Interviewer: We start with a nanobody against a ParB/Sulfiredoxin domain-containing protein from Bacillaceae.

The target is: MIKLFRKRWMLFDQIVKTYKPFVTVDYGVISVSPNDIIGLSTPVNQVKNSDKMKELRNSLEQKGWHDECPVDLHLYRLPNGKYTVATDGNHRTYLANQLEIPKIKAMVSLLIPETYIPENIKAKIEEYEQKEKTYRFEAEKLSKSLQSLGEKRKKAKDEFAYKNFCKLIDDMYSKRQYMLLGFARFLNFVPNETAD

The starting binder is: QVQLQESGGGLVQPGGSLRLSCAASGFDFSRHYMYWVRQAPEKGLEWVSTIMPSNSKTYYKDSVKGRFTVSRDNAKNTLYLQMNSLKPEDAAQYYCAKSGVDSSTNEPTKSSRGQGTQVTVSS

Computed backbone of the complex, before any changes:
């Protein structure tokens, strides 16, 4: 039996359109099978026929496969457990799939459709987002005031207040991500492999 | 407009240390994954380190683990790379890079990198 089936690559925009509106959750670096990656962010003909692909193939022949992550590859993990390239990493993904590389390292974000999120969780997320918006407004006011003052007129108290609002912004983001990650685990949307 | 400006490179002896800085503007620095990449004359871009926005978790190329430390100061919109125990194979142009993924907008944008700063290690 001659095996003539070629992988059909989808486009990121086409894949995620069916899940909109959605949120994303930072997961981390994991090893992913190229067989589980179904989408590219760029049309496949532009990927496979590029000068960048020629350079990558030459590097492979001279130095072998490098399992390096994540600057070359950022994936969204879909509700069905498959992945798509979100921005960078098209050439490495295409080549790894073609060569049947068992696993490649990638930075992964989880895609969660908003329709999957219960209203009580949405309400908490909105609370964190609203607090963050308030803190960003206060930080922006301080930043503009500090920029308009000369260095000798800046007060340590105002610089300290600006830094504290920046920490509060980071806290709200982290709490939102932590809550969404817990919910993704409840839905069994997380990969089997533990993030580093 | 996205701008990334690296600094802190220079000439050091093997075993020496350098601290690289990257000043960022024109995007929401605190919500972006930030990377260090490097390029030696005969090589393509090589990933060095990544730092996440949410919990500041860090990842390193195996050959630099224990010697390099990536960090960020979101209040200053600045990314850092502390490089200790430098080896000749670390000599390269080092670039600060921003991911195209911004989890606050849920829409990927274009990744970007700066002009780089040169690290030279010679005995």
């Amino acid at each position: 039996m001659i095996k003539l089936f070629r992988k059909r690559w989808m486009l990121f925009d086409q894949i995620v359109k069916t899940y909109k509106p959605f949120v994303t959750v930072d997961y981390g670096v994991i090893s992913v099978s190229p067989n589980d990656i179904i989408g590219l962010s760029t049309p496949v003909n532009q990927v496979k026929n590029s000068d960048k692909m020629k350079e990558l193939r030459n590097s492979l022949e001279q130095k072998g496969w490098h399992d390096e992550c994540p600057v070359d590859l950022h994936l969204y993990r879909l509700p069905n457990g498959k992945y798509t390239v979100a921005t960078d990493g098209n050439h490495r993904t295409y080549l790894a799939n073609q060569l049947e590389i068992p696993k490649i390292k990638a930075m992964v974000s989880l895609l969660i459709p908003e329709t999957y999120i219960p209203e009580n969780i949405k309400a908490k997320i909105e609370e964190y987002e609203q607090k963050e918006k308030t803190y960003r407004f206060e930080a922006e006011k301080l930043s503009k005031s500090l920029q308009s003052l000369g260095e000798k007129r800046k007060k340590a108290k105002d610089e300290f207040a600006y830094k504290n609002f920046c920490k509060l912004i980071d806290d709200m983001y982290s709490k939102r991500q932590y809550m969404l990650l817990g919910f993704a685990r409840f839905l069994n949307f997380v990969p089997n492999e533990t993030a580093d | 407009q996205v701008q990334l400006q690296e600094s802190g490179g220079g000439l050091v002896q093997p075993g020496g240390s350098l601290r690289l800085s990257c000043a960022a503007s024109g995007f929401d620095f605190s919500r972006h994954y930030m990377y260090w990449v490097r390029q030696a004359p005969e090589k393509g871009l090589e990933w060095v380190s990544t730092i996440m926005p949410s919990n500041s978790k860090t990842y390193y190329k195996d050959s630099v683990k224990g010697r390099f430390t990536v960090s960020r100061d979101n209040a200053k919109n600045t990314l850092y790379l502390q490089m200790n125990s430098l080896k000749p194979e670390d000599a390269a142009q080092y670039y600060c890079a921003k991911s195209g993924v911004d989890s606050s907008t849920n829409e990927p944008t274009k990744s970007s990198r700066g002009q780089g700063t040169q690290v030279t290690v010679s005995s």

How does it sit?

Designer: Every structure and effect here is computed, not measured. Numbering runs sequentially along each chain. The binder's Tyr33 and Tyr59 lie on target strands around Asp26, Val29 and Met107. CDR1 and CDR2 also meet helices bearing target Arg136 and Tyr173, CDR3 reaches target Phe22 and Asp88, and the framework covers target Val71.

Interviewer: True or false: with K57I and Y59R, predicted binding falls below the start's.

Designer: True, far below. These CDR2 mutations remove a hydrogen bond to target Asp196 and a ring resting on target Val29 and Met107. No reliable pose emerges, so the cause is uncertain.

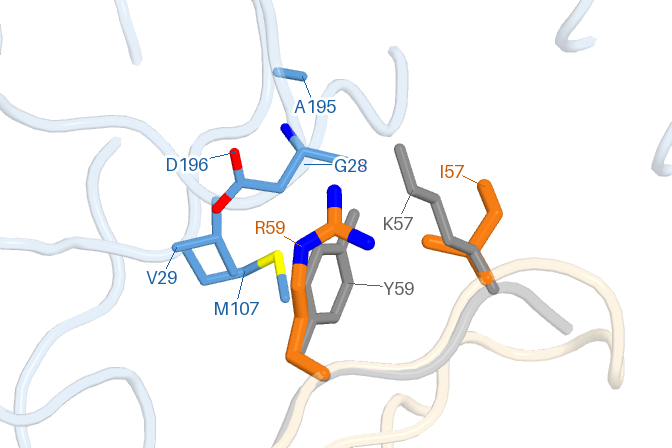
K57I and Y59R overlaid on the earlier pose near target Val29 and Asp196, with old side chains gray, new ones orange and target residues blue. Each close-up shows one of several predicted models, with close polar atoms joined by dashes; the description keeps to bonds found in a majority of the models.

Interviewer: Is the effect of Y33W, G100N and E107R on affinity positive, negative or null?

Designer: Positive in the prediction, making this candidate the parent sequence, the base for further mutations. The binder's Trp33 trades hydrogen bonds for packing that extends to target Gly28, while Asn100 bonds to target Thr87 and Asp88. These gains may outweigh the lost salt bridge to target Lys20.

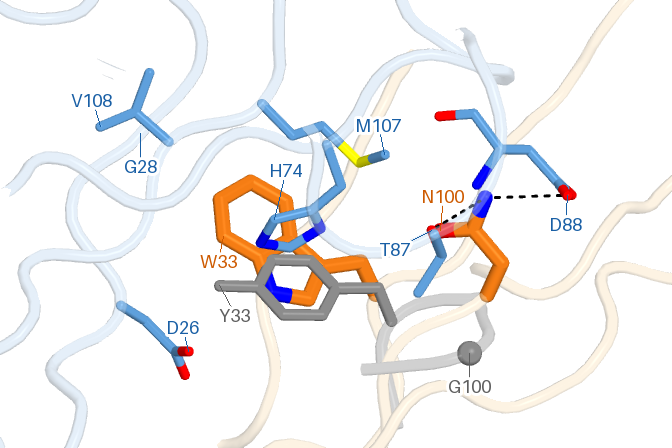
Y33W and G100N near target Gly28, Thr87, Asp88 and Met107.

Interviewer: Where does S54A with N106S stand against the parent sequence?

Designer: Ahead in predicted binding, so both carry forward. The binder's Ala54 packs against target Asp170 as well as Tyr173, perhaps a snugger fit to that helix. Its smaller Ser106 keeps the hydrogen bond to target Thr24.

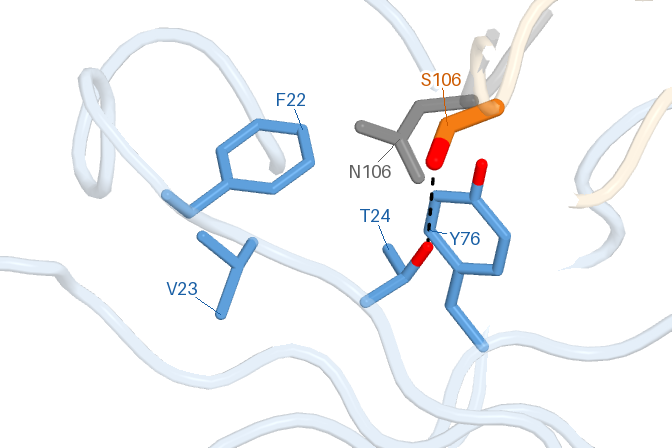
N106S near target Phe22, Thr24 and Tyr76.

Interviewer: True or false: D28E, W33L and Y59L weaken predicted binding.

Designer: True, greatly. No dependable pose is available to explain it, but two leucines may cover the target strands around Gly28 and Val29 less well than two broad rings.

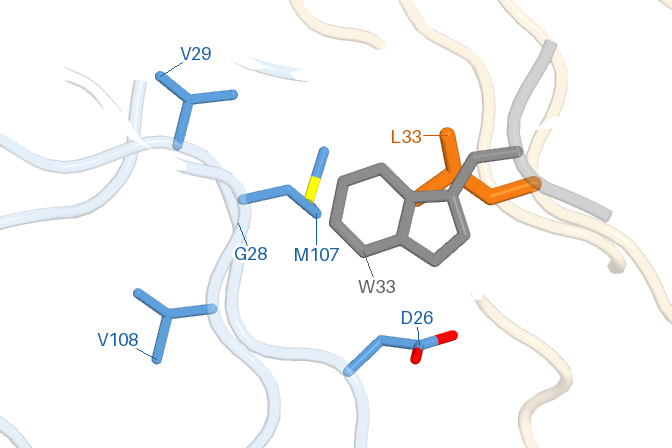
W33L near target Asp26, Gly28 and Met107.

Interviewer: Are R31Y, S56D and Y59R positive, negative or null for affinity?

Designer: Strongly negative, as modelled. The binder's Tyr31 cannot keep arginine's salt bridges to target Glu132 and Asp170, and its Arg59 swaps strand packing for a backbone hydrogen bond. A new bond from binder Asp56 to target Tyr178 apparently cannot compensate.

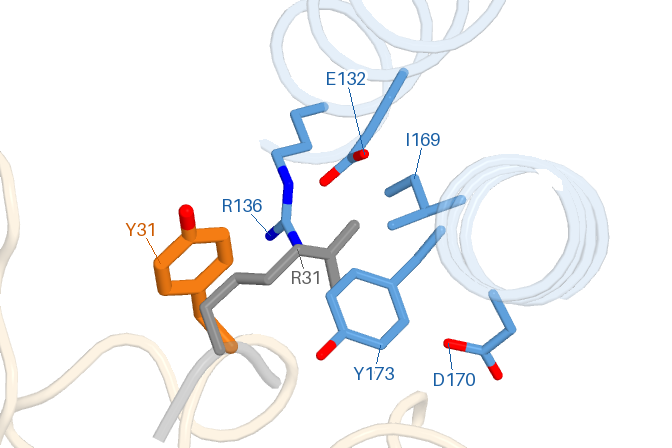
R31Y near target Glu132, Arg136 and Asp170.

Interviewer: Where do W33Y, S56G and N100G leave the binder?

Designer: Behind the parent sequence in predicted binding. Its Tyr33 keeps target Met107 but loses packing against Asp26, Gly28 and Val29. Binder Gly100 drops the bonds to target Thr87 and Asp88, while position 56 had little contact to lose. Either loss could matter.

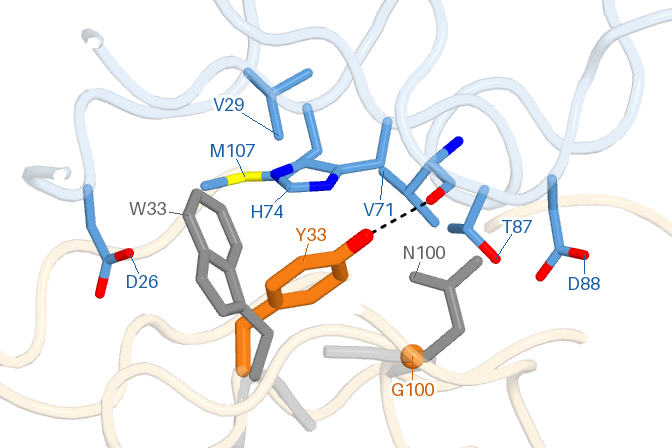
W33Y and N100G near target Asp26, Asp88 and Met107.

Interviewer: True or false: with D28T, S56G and N100G, the binder no longer matches the parent sequence's affinity.

Designer: False; it is predicted to bind better and becomes the parent sequence. Despite losing a salt bridge to target Arg136 and the bonds from position 100, the binder shifts, and its Trp33 gains a hydrogen bond to target Asp26 and packing against target His74 and Val108. The previous candidate shares both glycines, suggesting its trouble lies in losing tryptophan, though position 28 differs too.

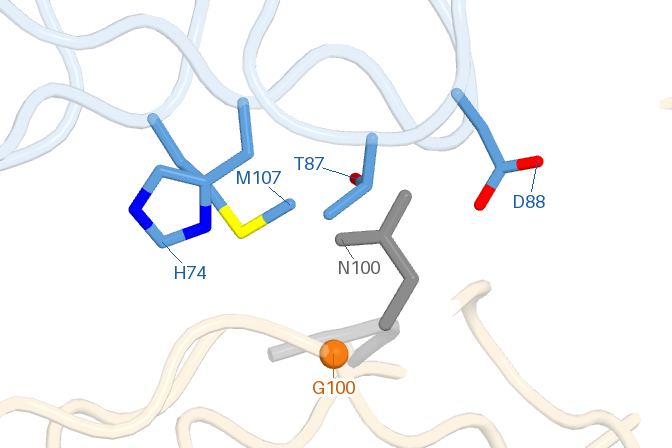
N100G near target Thr87 and Asp88.

Interviewer: Is the effect of H32V, W33Y and N55G positive, negative or null?

Designer: Very negative for computed affinity. The pose moves, and binder Tyr33 holds only target Asp26. The binder's Gly55 bonds through its backbone to target Asp170, and position 32 still makes no lasting contact. Lost strand coverage is a plausible cause.

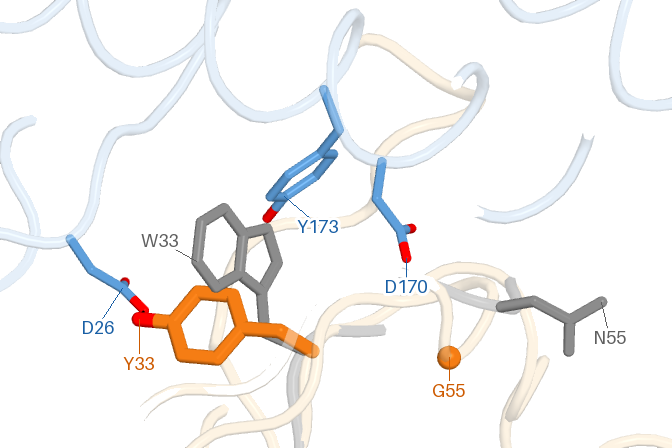
W33Y and N55G near target Asp26 and Asp170, with the old binder overlaid on the new pose.

Interviewer: Where does the candidate with W33Y, A54P and R107K stand?

Designer: Behind, by prediction. The binder's Pro54 keeps alanine's contacts, but Tyr33 loses target Asp26, and binder Lys107 lacks the salt bridge arginine now makes to target Asp13. Keeping a charge need not keep its contact.

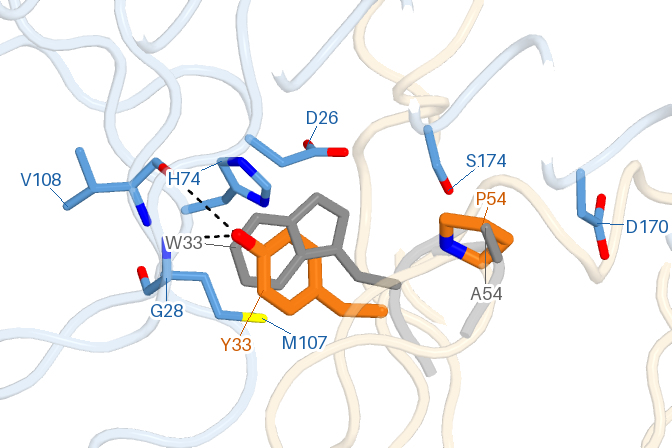
W33Y and A54P near target Asp26, Met107 and Asp170.

Interviewer: True or false: W33Y, A54G and R107K lower expected affinity.

Designer: True. The binder's Tyr33 finds backbone hydrogen bonds along the strands, but the bridge to target Asp13 goes again. Glycine also lacks the methyl group that rested against target Asp170 and Tyr173. No single mutation can be blamed.

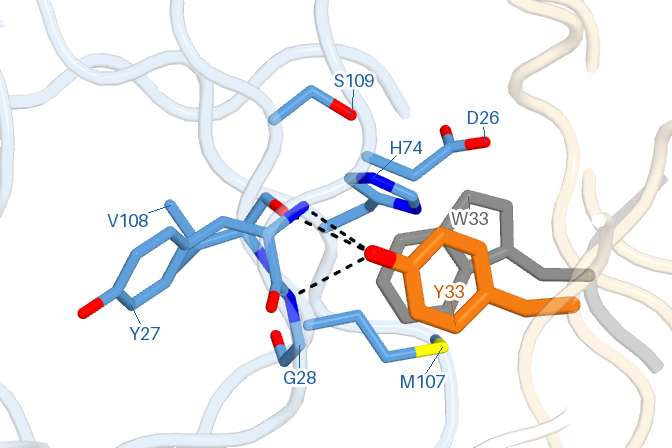
W33Y near target Tyr27, Gly28 and Val108.

Interviewer: Do T28D, A54G and S106P have a positive, negative or null effect?

Designer: About null for predicted affinity, so the parent sequence stays. Binder Asp28 regains its salt bridge to target Arg136, while the glycine and proline only graze target Tyr173 and Phe22, respectively. These changes may cancel, or each may matter little.

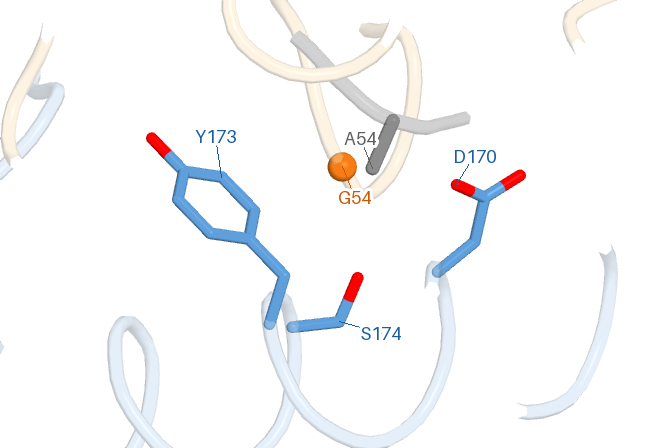
A54G near target Asp170, Tyr173 and Ser174.

Interviewer: How does the candidate with Y35F, Y59I and S99A compare with the parent sequence?

Designer: It trails in modelled binding. Two hydroxyls go from beside the central tryptophan: binder Phe35 leaves target Asp72, and binder Ala99 cannot hydrogen-bond to target His74. The isoleucine also loses target Ala195. This partly polar surface may prefer side chains with polar tips.

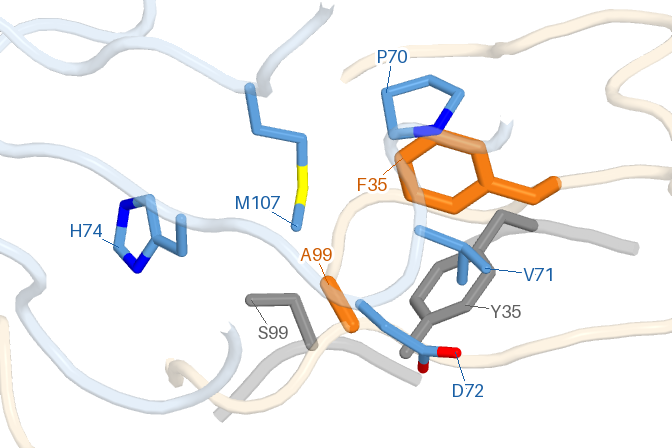
Y35F and S99A near target Asp72, His74 and Met107.

Interviewer: True or false: T28D, W33Y and V101I reduce predicted binding.

Designer: True. The bridge to target Arg136 returns, but binder Tyr33 no longer packs against target His74, and binder Ile101 loses target Tyr76. A looser fit along that strand may be the cost.

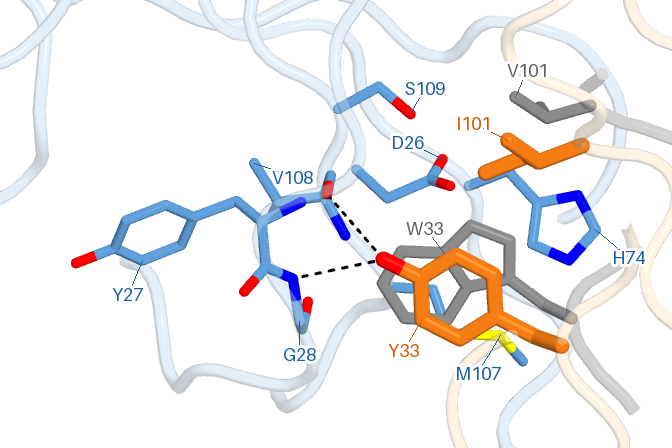
W33Y and V101I near target Asp26, His74 and Met107.

Interviewer: Positive, negative or null for W33Y, A54G and S99Y?

Designer: Sharply negative for predicted affinity. The binder's Tyr99 replaces a hydrogen bond to target His74 with packing, and binder Val101 loses that histidine. The other two mutations fare less badly alongside R107K, hinting that a ring is too bulky at position 99.

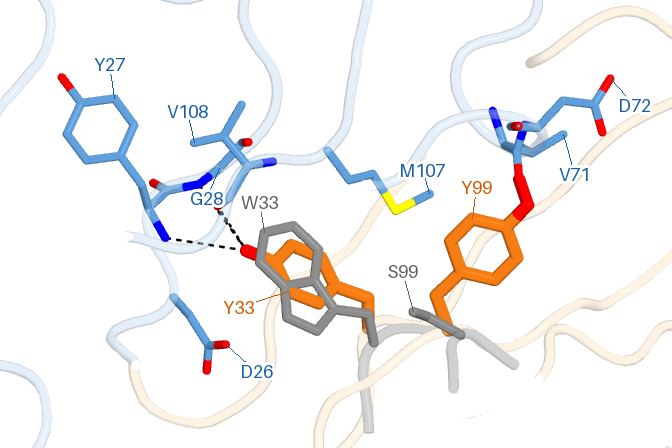
W33Y and S99Y near target Asp26, Asp72 and Met107.

Interviewer: Where do S30F, Y59L and S103E place the binder?

Designer: Far behind in computed binding. Its Phe30 spreads over the helices and its Glu103 pairs with target Arg136, but the leucine only brushes target Val29, and neighbouring strand contacts disappear. Helix contacts seemingly cannot replace that packing.

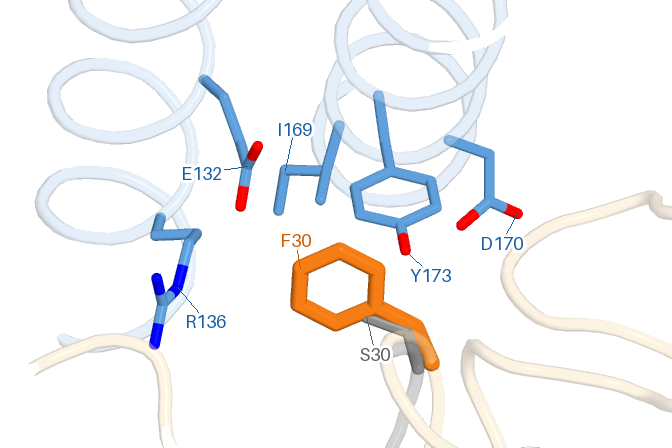
S30F near target Glu132, Arg136, Ile169 and Tyr173.

Interviewer: True or false: with T50F, R107K and S111K, the binder is expected to hold less well.

Designer: True, by a wide margin. Its Phe50 exchanges target Met107 for Val71, and the bridge to target Asp13 vanishes. Binder Lys111 pairs with target Asp72 but gives up hydrogen bonds to target Asp88 and approaches target Lys52. Crowding and repulsion could both contribute.

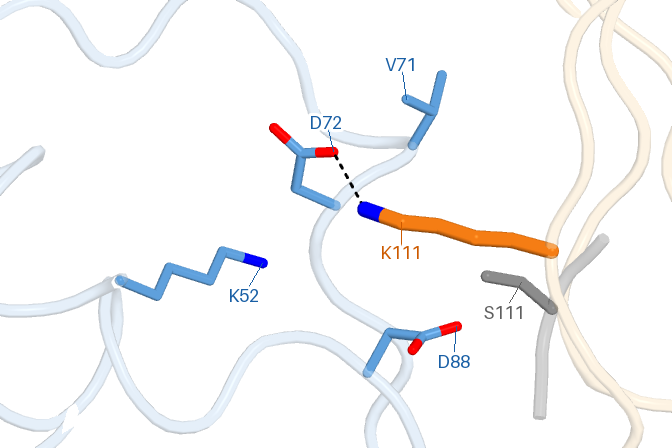
S111K near target Lys52, Asp72 and Asp88.

Interviewer: Is the effect of T28D, R31H and Y35R positive, negative or null?

Designer: Roughly null for predicted affinity, leaving the parent sequence in place. Binder Asp28 and Arg35 form salt bridges to target Arg136 and Asp72, respectively, while binder His31 holds target Glu132 by a hydrogen bond instead of a bridge. The new charge pairs bring no net gain, perhaps because charged groups must shed water to meet.

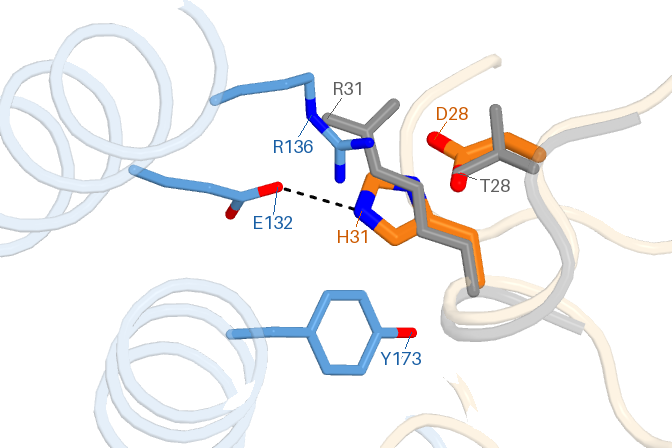
R31H and T28D near target Glu132, Arg136 and Tyr173.

Interviewer: Which design comes out best overall?

Designer: The one carrying D28T, Y33W, S54A, S56G, N106S and E107R, with position 100 back to glycine. It is predicted to bind far better than the start, with a confidently modelled interface.

Its sequence is: QVQLQESGGGLVQPGGSLRLSCAASGFTFSRHWMYWVRQAPEKGLEWVSTIMPANGKTYYKDSVKGRFTVSRDNAKNTLYLQMNSLKPEDAAQYYCAKSGVDSSTSRPTKSSRGQGTQVTVSS

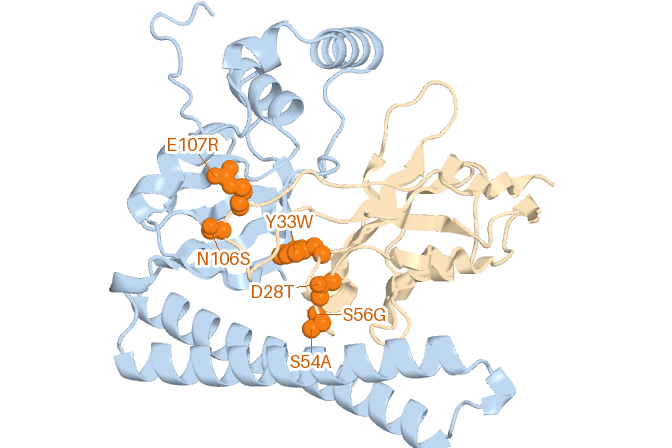
The whole final complex, with the target pale blue, the binder pale orange and side chains that differ from the start as orange spheres.

Interviewer: What does this target want from a binder?

Designer: The predictions favor broad aromatic cover of the target strands around Asp26, Gly28, Val29 and Met107, supplied by binder Trp33 and Tyr59. Every candidate replacing either falls behind, though always with other mutations present.

Around that core, they favor small binder residues: Ala54 against target Tyr173, Ser99 bonding to target His74, Thr50 against target Met107, and Ser111 bonding to target Asp88. Binder Arg107 reaches target Asp13 where lysine does not. Binder positions 31 and 35 appear to suit polar groups facing target Glu132 and Asp72, while position 28 accepts threonine or aspartate.

They argue against shrinking the two central rings, adding bulk at binder positions 50, 99 or 111, and trading strand packing for extra salt bridges.